# Changing a nanobody against ferrous iron transport protein A

The surface this nanobody covers combines a helix, bearing both charged and hydrophobic side chains, with a neighbouring strand. It belongs to ferrous iron transport protein A from Alphaproteobacteria.

Target sequence: MKLHELLPGRVARVRGVDPASTELEAKLREVGFSEGDEVEMLTRGPFGGRTLAVRLNRTIIALRAPEAALVEVEPV

Starting nanobody: QVQLVESGGGLVQAGDSLTLSCAASGRTFSIKAMGWFRQHPGKEREFVASIIFDDGSTYYADSVKGRFTISRDDVKNMVYLQMNSLKPEDTAVYYCAADRFAIITDRPPSYDYWGQGTQVTVSS

Predicted starting complex, target first:
């Protein structure tokens, strides 16, 4: 499943980052998305908002749904 | 190139309020997120607050939540940090940072552009 599909409060494991956008993939890996790491969905933005907050390796990352869709995850 | 210039720092007393400003110039159309970091003496920079330009979503460090507010003026290319109920622990150099992706993180090396910093000193 994709990261943006994860429901609030759920934890998943990163399985990969889509290489279709080289710059965005590099940025996502730079902020900490790595295969095997666990990610927790904390919040979605206000109703109609597109921004998500996740916890990754004790770091909070906020990103939009289109960027999160590049992160493949597997529910744990 | 983007240049960031902070202003509004100074010496205040505990409990006071202060507003920091960050002016962006240059190729500002490429900026998707801006935020504030601070550096206490002898420590690494730490995240304070950020805003994503697309939808105005804001994020705050736990230590400032409820006291600090980040806001943006799109017309003037300005981002503000309203700091209320200041404490001596808020004493630091405050840095404006900007990034070309709409991704907020507490990792300073991930940000593309930085200002020179403005000193905030909160006395007891």
């Amino acid at each position: 499943m994709k990261l943006h599909e994860l429901l609030p409060g759920r934890v998943a494991r990163v399985r990969g980052v889509d290489p279709a956008s080289t710059e965005l993939e590099a940025k996502l890996r730079e902020v900490g998305f790595s295969e095997g790491d666990e990610v927790e969905m904390l919040t979605r933005g206000p109703f109609g908002g597109r921004t998500l907050a996740v916890r990754l390796n004790r770091t909070i990352i906020a990103l939009r749904a289109p960027e999160a869709a590049l992160v493949e995850v597997e529910p744990v | 190139q983007v240049q960031l210039v902070e202003s509004g720092g100074g010496l205040v007393q505990a409990g006071d309020s202060l507003t920091l400003s960050c002016a962006a110039s240059g190729r500002t159309f490429s900026i998707k997120a801006m935020g504030w970091f601070r550096q206490h003496p002898g420590k690494e920079r730490e995240f304070v607050a950020s805003i994503i330009f697309d939808d105005g979503s804001t994020y705050y460090a736990d230590s400032v939540k409820g006291r600090f507010t980040i806001s943006r003026d799109d017309v003037k290319n300005m981002v503000y940090l309203q700091m209320n109920s200041l404490k001596p622990e808020d004493t630091a150099v405050y840095y404006c940072a900007a990034d070309r992706f709409a991704i907020i993180t507490d990792r300073p090396p991930s940000y593309d552009y930085w200002g020179q910093g403005t000193q905030v000193t909160v006395s007891s």

Residues are numbered sequentially along each chain, without an antibody numbering scheme. All structures and binding outcomes here are computed predictions, not measurements.

At the start, the binder's CDR3 loop lies against the target helix from Glu23 to Val31 and pairs with the strand at Ala62. CDR2 meets target Thr51, Ala62 and Arg64. Each variant is compared with the parent sequence, the best design up to that point.

## A102P

Does A102P compromise binding? No, it is predicted to strengthen it, and this variant becomes the parent sequence.

Alanine at this CDR3 position rests against target Arg64. Proline keeps that contact and also reaches target Glu67, while several CDR2 contacts shift. Its ring restricts the backbone, so it may steady the loop as well as add contact surface.

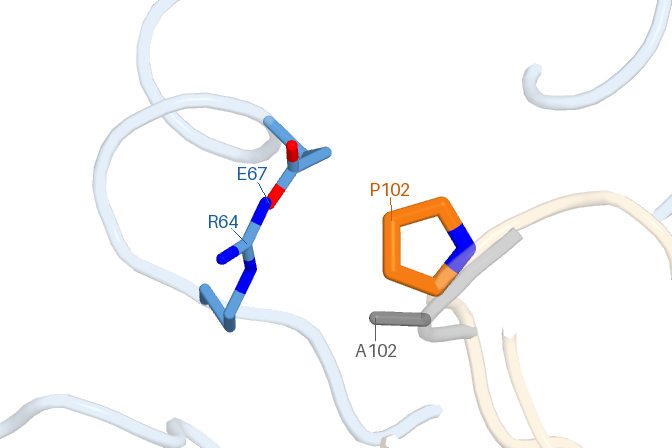
A102P beside target Arg64 and Glu67, with the old side chain gray, the new one orange and target residues blue. Throughout, dashed lines are the polar contacts of just the one model drawn; the text follows the consensus of the predictions, so the two can differ.

## D54N

Would you keep the D54N variant or drop it? Drop it; predicted binding suffers.

Binder Asp54, in CDR2, forms a salt bridge with target Arg64. Asparagine has a similar shape but no charge, so it touches the arginine without the bridge. Binder Asp55 also loses its bridge to target Arg50, and Pro102 leaves target Glu67. Any of these losses could contribute in this background.

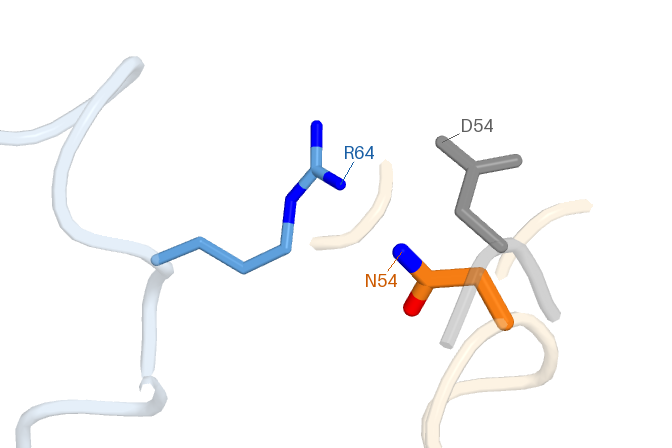
D54N beside target Arg64.

## D106T

Which binds more tightly, the D106T variant or the parent sequence? The variant does in the prediction, so Thr106 is carried forward.

Both CDR3 residues lie against target Ile60 and hydrogen-bond to its backbone. No contact is gained, so the contacts do not explain the improvement. A neutral side chain may simply be easier to bury beside isoleucine than a charged one.

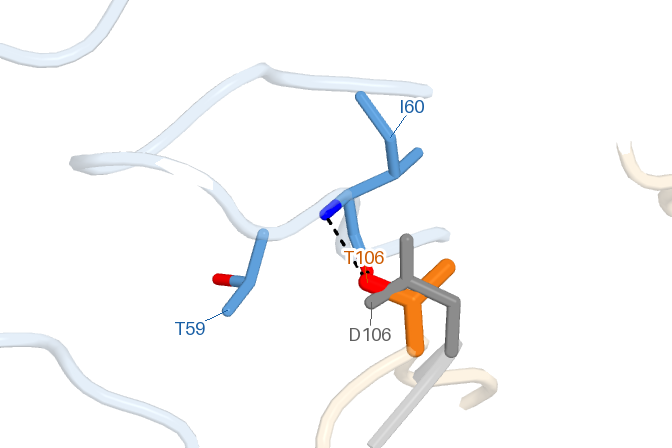
D106T beside target Thr59 and Ile60.

## D54N + Y59G

What does D54N + Y59G do to the interaction? It is predicted to loosen it, and the parent sequence stays.

Binder Asn54 loses the salt bridge and only grazes target Arg64. Also in CDR2, Tyr59 lies against target Ala53 and Ile60, whereas glycine has no side chain and merely brushes target Phe47. D54N has already fared worse alone, so the glycine's share is unclear.

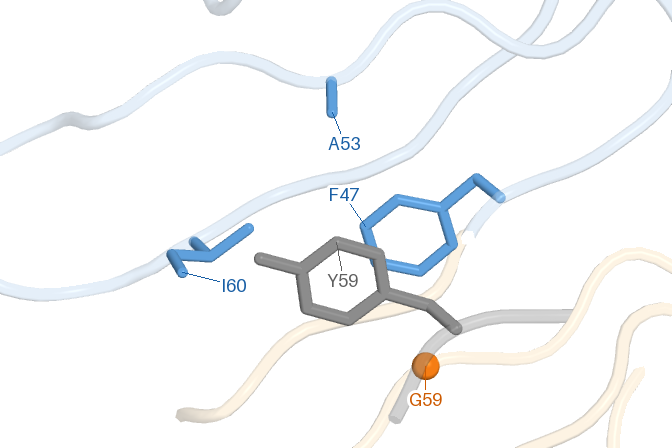
Y59G with target Phe47, Ala53 and Ile60.

## D54F + T105Y

Does D54F + T105Y compromise binding? Yes, predicted binding falls sharply, and both changes are discarded.

In the parent sequence, Asp54 pairs with target Arg64 and CDR3's Thr105 sits against target Val31. With large aromatic rings at both positions, the complex cannot be modelled reliably. Crowding is plausible, but there are no trustworthy new contacts to implicate either change.

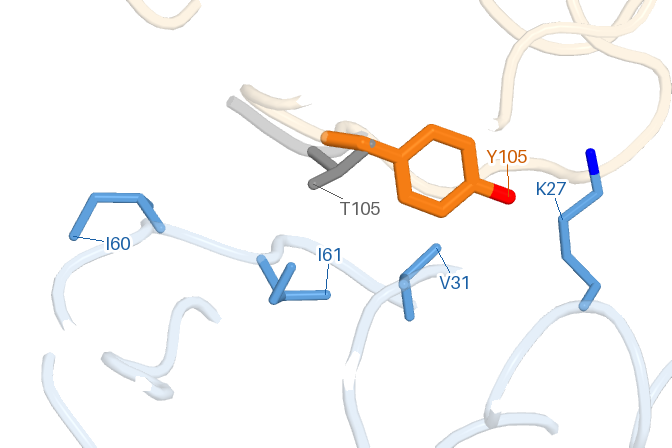
T105Y with target Lys27, Val31, Ile60 and Ile61.

## S110W

Is the S110W variant one to keep or drop? Drop it; binding is predicted to weaken.

Binder Ser110, late in CDR3, touches target Glu30 and hydrogen-bonds through its backbone to target Lys27. Tryptophan preserves both and adds contact with target Val31. The contacts alone do not account for the decline, though such a large ring may fit awkwardly against the helix.

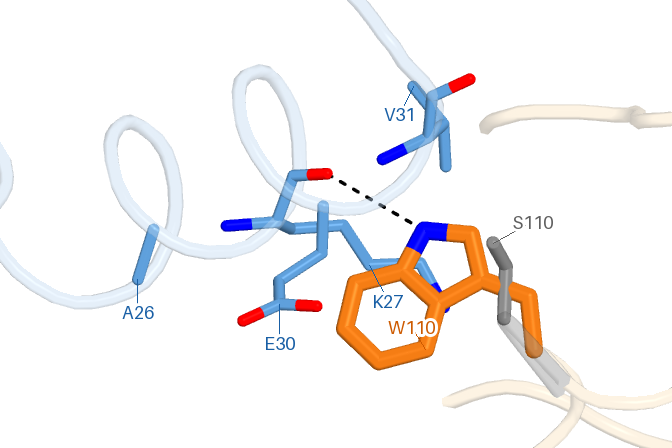
S110W beside target Ala26, Lys27, Glu30 and Val31.

## D99N + I104T

Between the D99N + I104T variant and the parent sequence, which binds more tightly? The variant is predicted to, by a wide margin, and it becomes the new parent sequence.

At binder position 99 in CDR3, a hydrogen bond to target Lys27 replaces the salt bridge. Thr104 keeps the backbone pairing with target Ala62 but gives up isoleucine's packing there. Meanwhile, binder Ile52 gains contact with that alanine, Asp55 bonds to target Thr51, and Arg100 bridges to target Glu23. The loops may be settling better overall, but neither change can be credited alone.

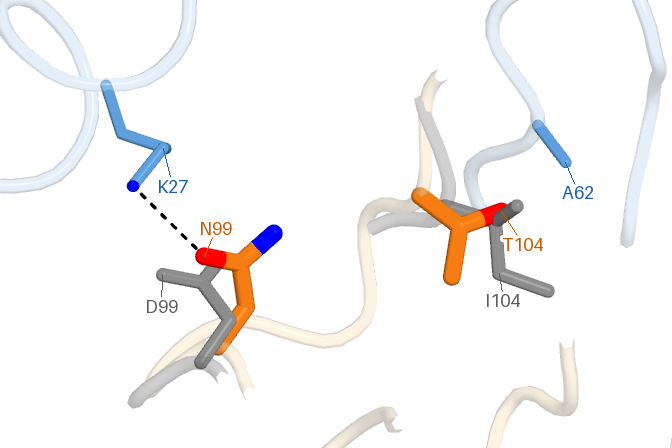
D99N + I104T with target Lys27 and Ala62.

## Y59I + P109G

How does Y59I + P109G affect the interaction? It tightens it in the model, and both changes are carried forward.

By now, binder Tyr59 has no consistent contact with the target. Isoleucine, compact and hydrophobic, settles against target Ala62. In CDR3, position 109 only skims target Glu30, whether proline or glycine. The new packing is a plausible source of the gain, but added backbone freedom from glycine could also matter.

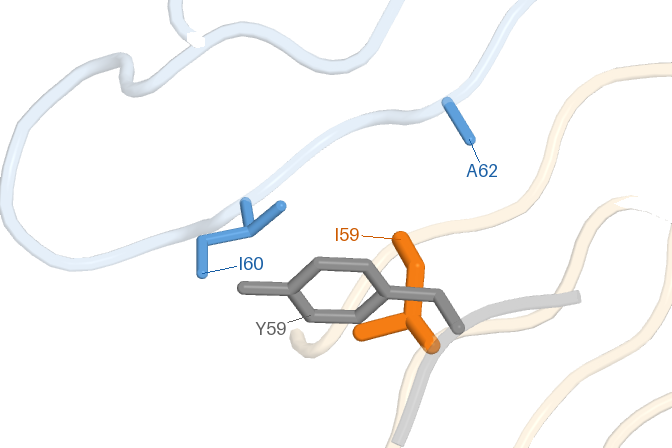
Y59I with target Ile60 and Ala62.

## S110F

Does S110F compromise binding? Yes, modelled binding is weaker, so serine stays.

Binder Ser110 now hydrogen-bonds to target Lys27 and the backbone of Glu30. Phenylalanine lies against Lys27, Glu30 and Val31 but makes neither bond, and binder Ile103 loses contact with target Leu28 and Leu63. As with tryptophan, bulk seems unwelcome, and here it may disturb the neighbouring packing.

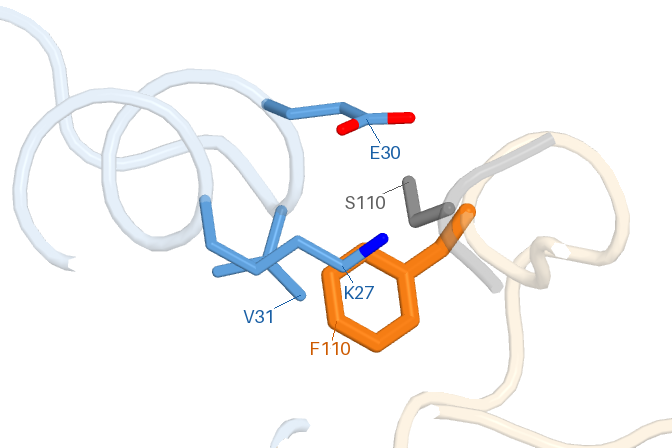
S110F beside target Lys27, Glu30 and Val31.

## D55G

Would you keep D55G or drop it? Either way; predicted binding hardly shifts, and the parent sequence stays.

Binder Asp55, in CDR2, hydrogen-bonds to target Thr51, while glycine makes no lasting contact. The bond appears dispensable, perhaps because water can satisfy the same polar groups.

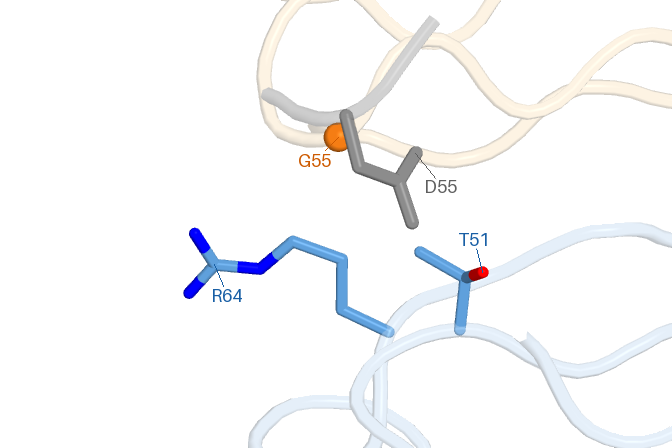
D55G with target Thr51 and Arg64.

## Y111L

Which is the tighter binder, the Y111L variant or the parent sequence? The parent sequence is predicted to be, so it keeps Tyr111.

Both side chains make only glancing contact with target Lys27, which leaves the result unexplained. Binder Ile52 loses contact with target Arg64, but that also happens harmlessly with D55G. The tyrosine may instead help hold CDR3 in shape.

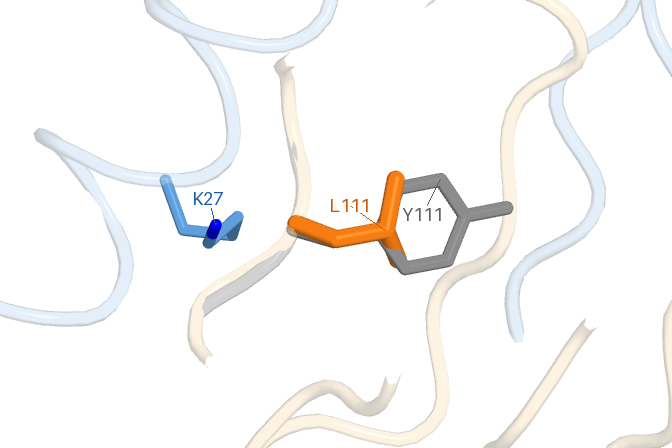
Y111L near target Lys27.

## F101V + T106A

What does F101V + T106A do to the interaction? It is predicted to loosen it greatly, and the variant is set aside.

Binder Phe101 spans Glu23, Leu24 and Lys27 on the target helix, and the shorter valine no longer reaches Glu23. Ala106 retains the backbone pairing with target Ile60 but loses threonine's side-chain hydrogen bond and packing. Binder Arg107 also loses its bond to the backbone of target Glu30. CDR3's hold thins on both helix and strand, so either change could be responsible.

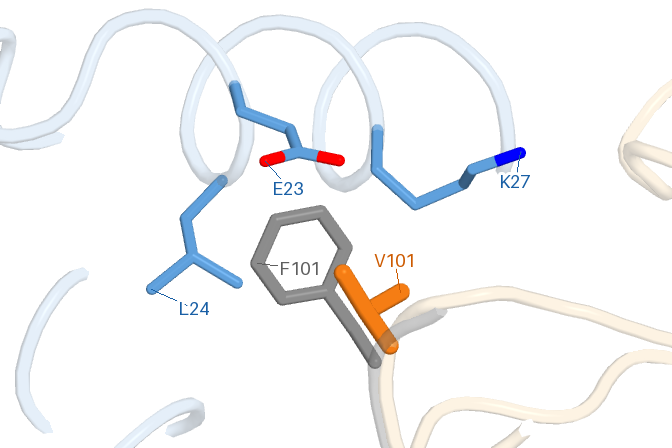
F101V beside target Glu23, Leu24 and Lys27.

## D55Y

Is binding compromised by D55Y? No, it is predicted to remain about the same, and the parent sequence is retained.

Tyrosine gives up the aspartate's hydrogen bond to target Thr51, instead lying against target Phe47 and Arg50 and bonding to the arginine. These contacts bring no net gain. Together with D55G, this suggests a permissive position.

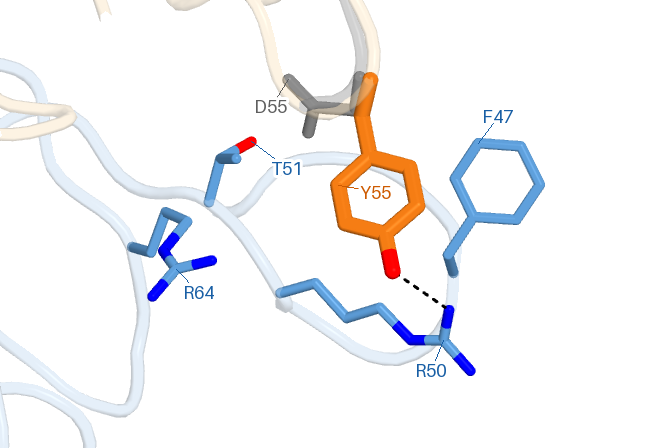
D55Y with target Phe47, Arg50, Thr51 and Arg64.

## D54N in the current parent sequence

Would you keep or drop D54N now? It makes little difference; predicted binding is about level, and Asp54 stays.

Asparagine again touches target Arg64 without the salt bridge, but this time no other contacts are lost. The intervening changes may have made the interface less dependent on that charge pair. A change's effect can depend on the sequence around it.

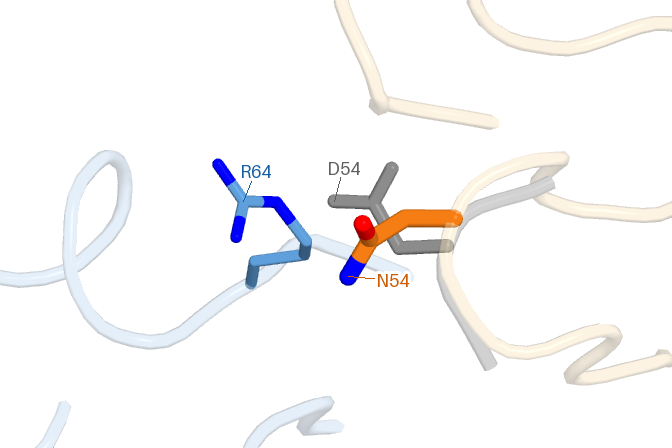
D54N beside target Arg64.

## I103L + S110L

Does the I103L + S110L variant or the parent sequence bind more tightly? The parent sequence is predicted to bind far more tightly, and it remains in place.

Binder Ile103 nestles among target Leu28, Val31 and Leu63, where helix meets strand. Leucine, branched differently, trades Leu28 for Ile61. At binder position 110, leucine keeps the backbone bond to target Lys27 but loses serine's bond to the Glu30 backbone, as does Arg107. Altered shape at 103 and bulk at 110 are both plausible causes, and this variant cannot separate them.

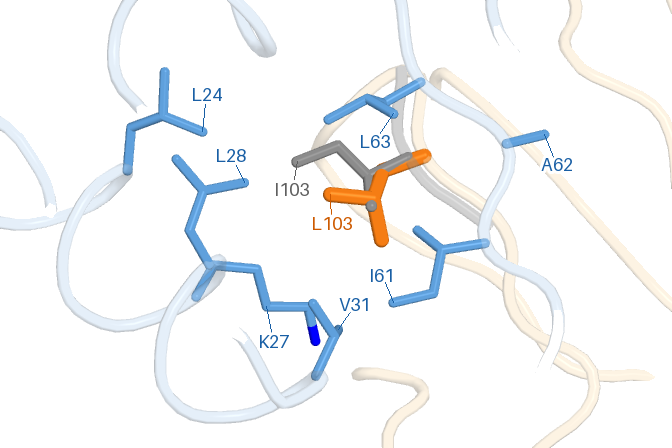
I103L among target Leu24, Lys27, Leu28, Val31, Ile61, Ala62 and Leu63.

## I103Q

What happens to the interaction with I103Q? It loosens severely in the prediction, so isoleucine stays.

Glutamine still touches target Val31 and Leu63 but exchanges Leu28 for Lys27. Binder Pro102 and Thr105 also lose their contacts with target Glu67 and Val31, respectively. A polar amide probably suits this hydrophobic patch poorly, since it must shed water with few replacement partners. Both variants at this position lose Leu28, suggesting that shape matters too.

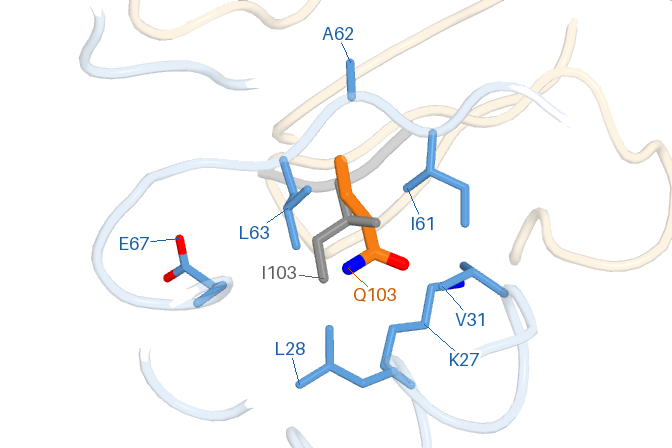
I103Q among target Lys27, Leu28, Val31, Ile61, Ala62, Leu63 and Glu67.

## S110A

Does S110A compromise binding? No, predicted binding is essentially intact, though with no gain the parent sequence keeps serine.

Alanine loses the hydrogen bond to the target's Glu30 backbone but preserves the bond to Lys27 and the packing against Glu30 and Val31. Set beside the larger replacements, this suggests that small size matters more here than serine's hydroxyl.

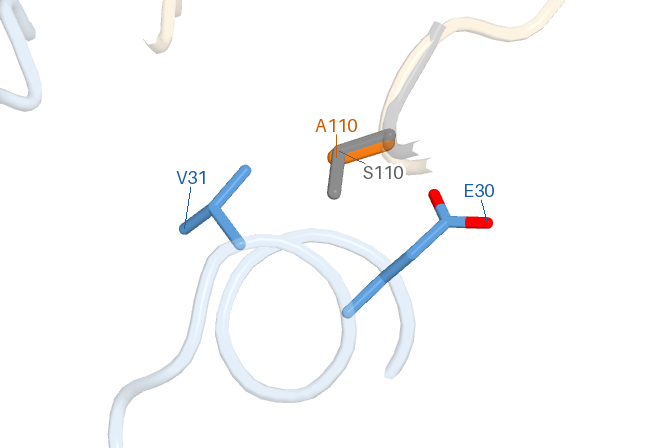
S110A beside target Glu30 and Val31.

## N99W

Should the N99W variant be kept or dropped? Drop it; predicted binding suffers badly.

Binder Asn99 hydrogen-bonds to target Lys27, whereas tryptophan finds no stable target contact. Binder Ser110 also loses its hold on target Glu30. Contacts gained on the strands do not compensate. Both aspartate and asparagine can engage the lysine, so a large ring probably removes a useful partner and unsettles CDR3 against the helix.

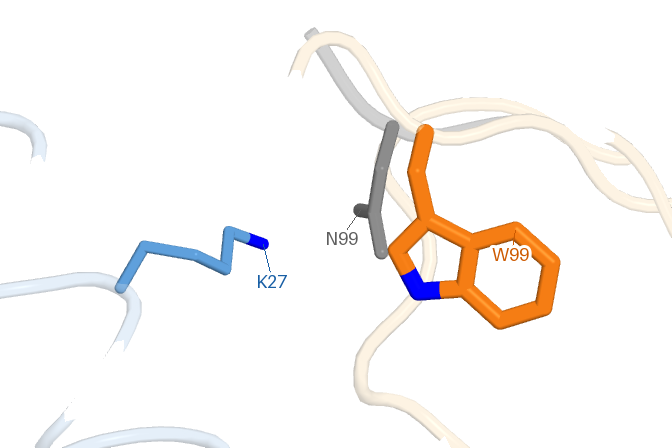
N99W near target Lys27.

## The resulting design

The best design carries Y59I + D99N + A102P + I104T + D106T + P109G. It is predicted to bind far better than the starting nanobody, with a confidently modelled interface.

Final nanobody: QVQLVESGGGLVQAGDSLTLSCAASGRTFSIKAMGWFRQHPGKEREFVASIIFDDGSTIYADSVKGRFTISRDDVKNMVYLQMNSLKPEDTAVYYCAANRFPITTTRPGSYDYWGQGTQVTVSS

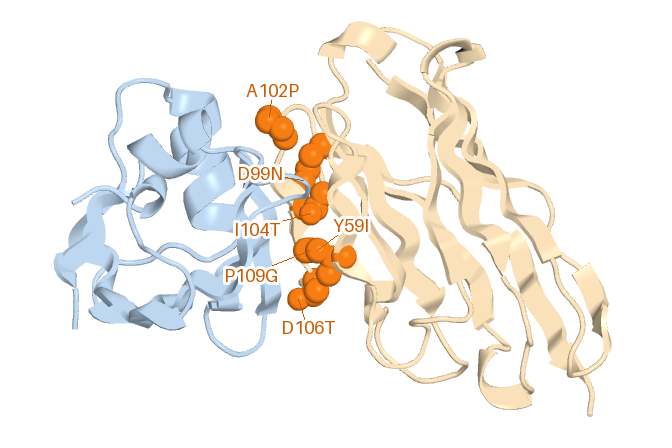
The final complex, with the target pale blue, the binder pale orange and side chains that differ from the start as orange spheres.

## What this target wants from a binder

The predictions favor a CDR3 that fits helix and strand together. They point most clearly to isoleucine at binder position 103, against target Leu28, Val31 and Leu63, and a small polar residue at 99, facing target Lys27. Proline suits 102, beside target Arg64 and Glu67, while serine or alanine suits 110, against the helix.

Along the strand, the favored design pairs the backbones of binder 104 and 106 with target Ala62 and Ile60, with threonine preferred over aspartate at 106. Phe101 covering the helix, Thr104, Ile59 and Gly109 belong to that design too, although their separate contributions are unresolved. Tyr111 is favored over leucine despite little direct contact.

CDR2 appears more forgiving at position 55. Aspartate at 54 is the safer partner for target Arg64, though its charge matters less in the final background.

The predictions argue against bulk at binder positions 99 and 110, glutamine at 103, aromatic rings at 54 and 105 together, and shrinking 101 and 106 together. Extra contacts alone do not reliably improve predicted binding to this surface.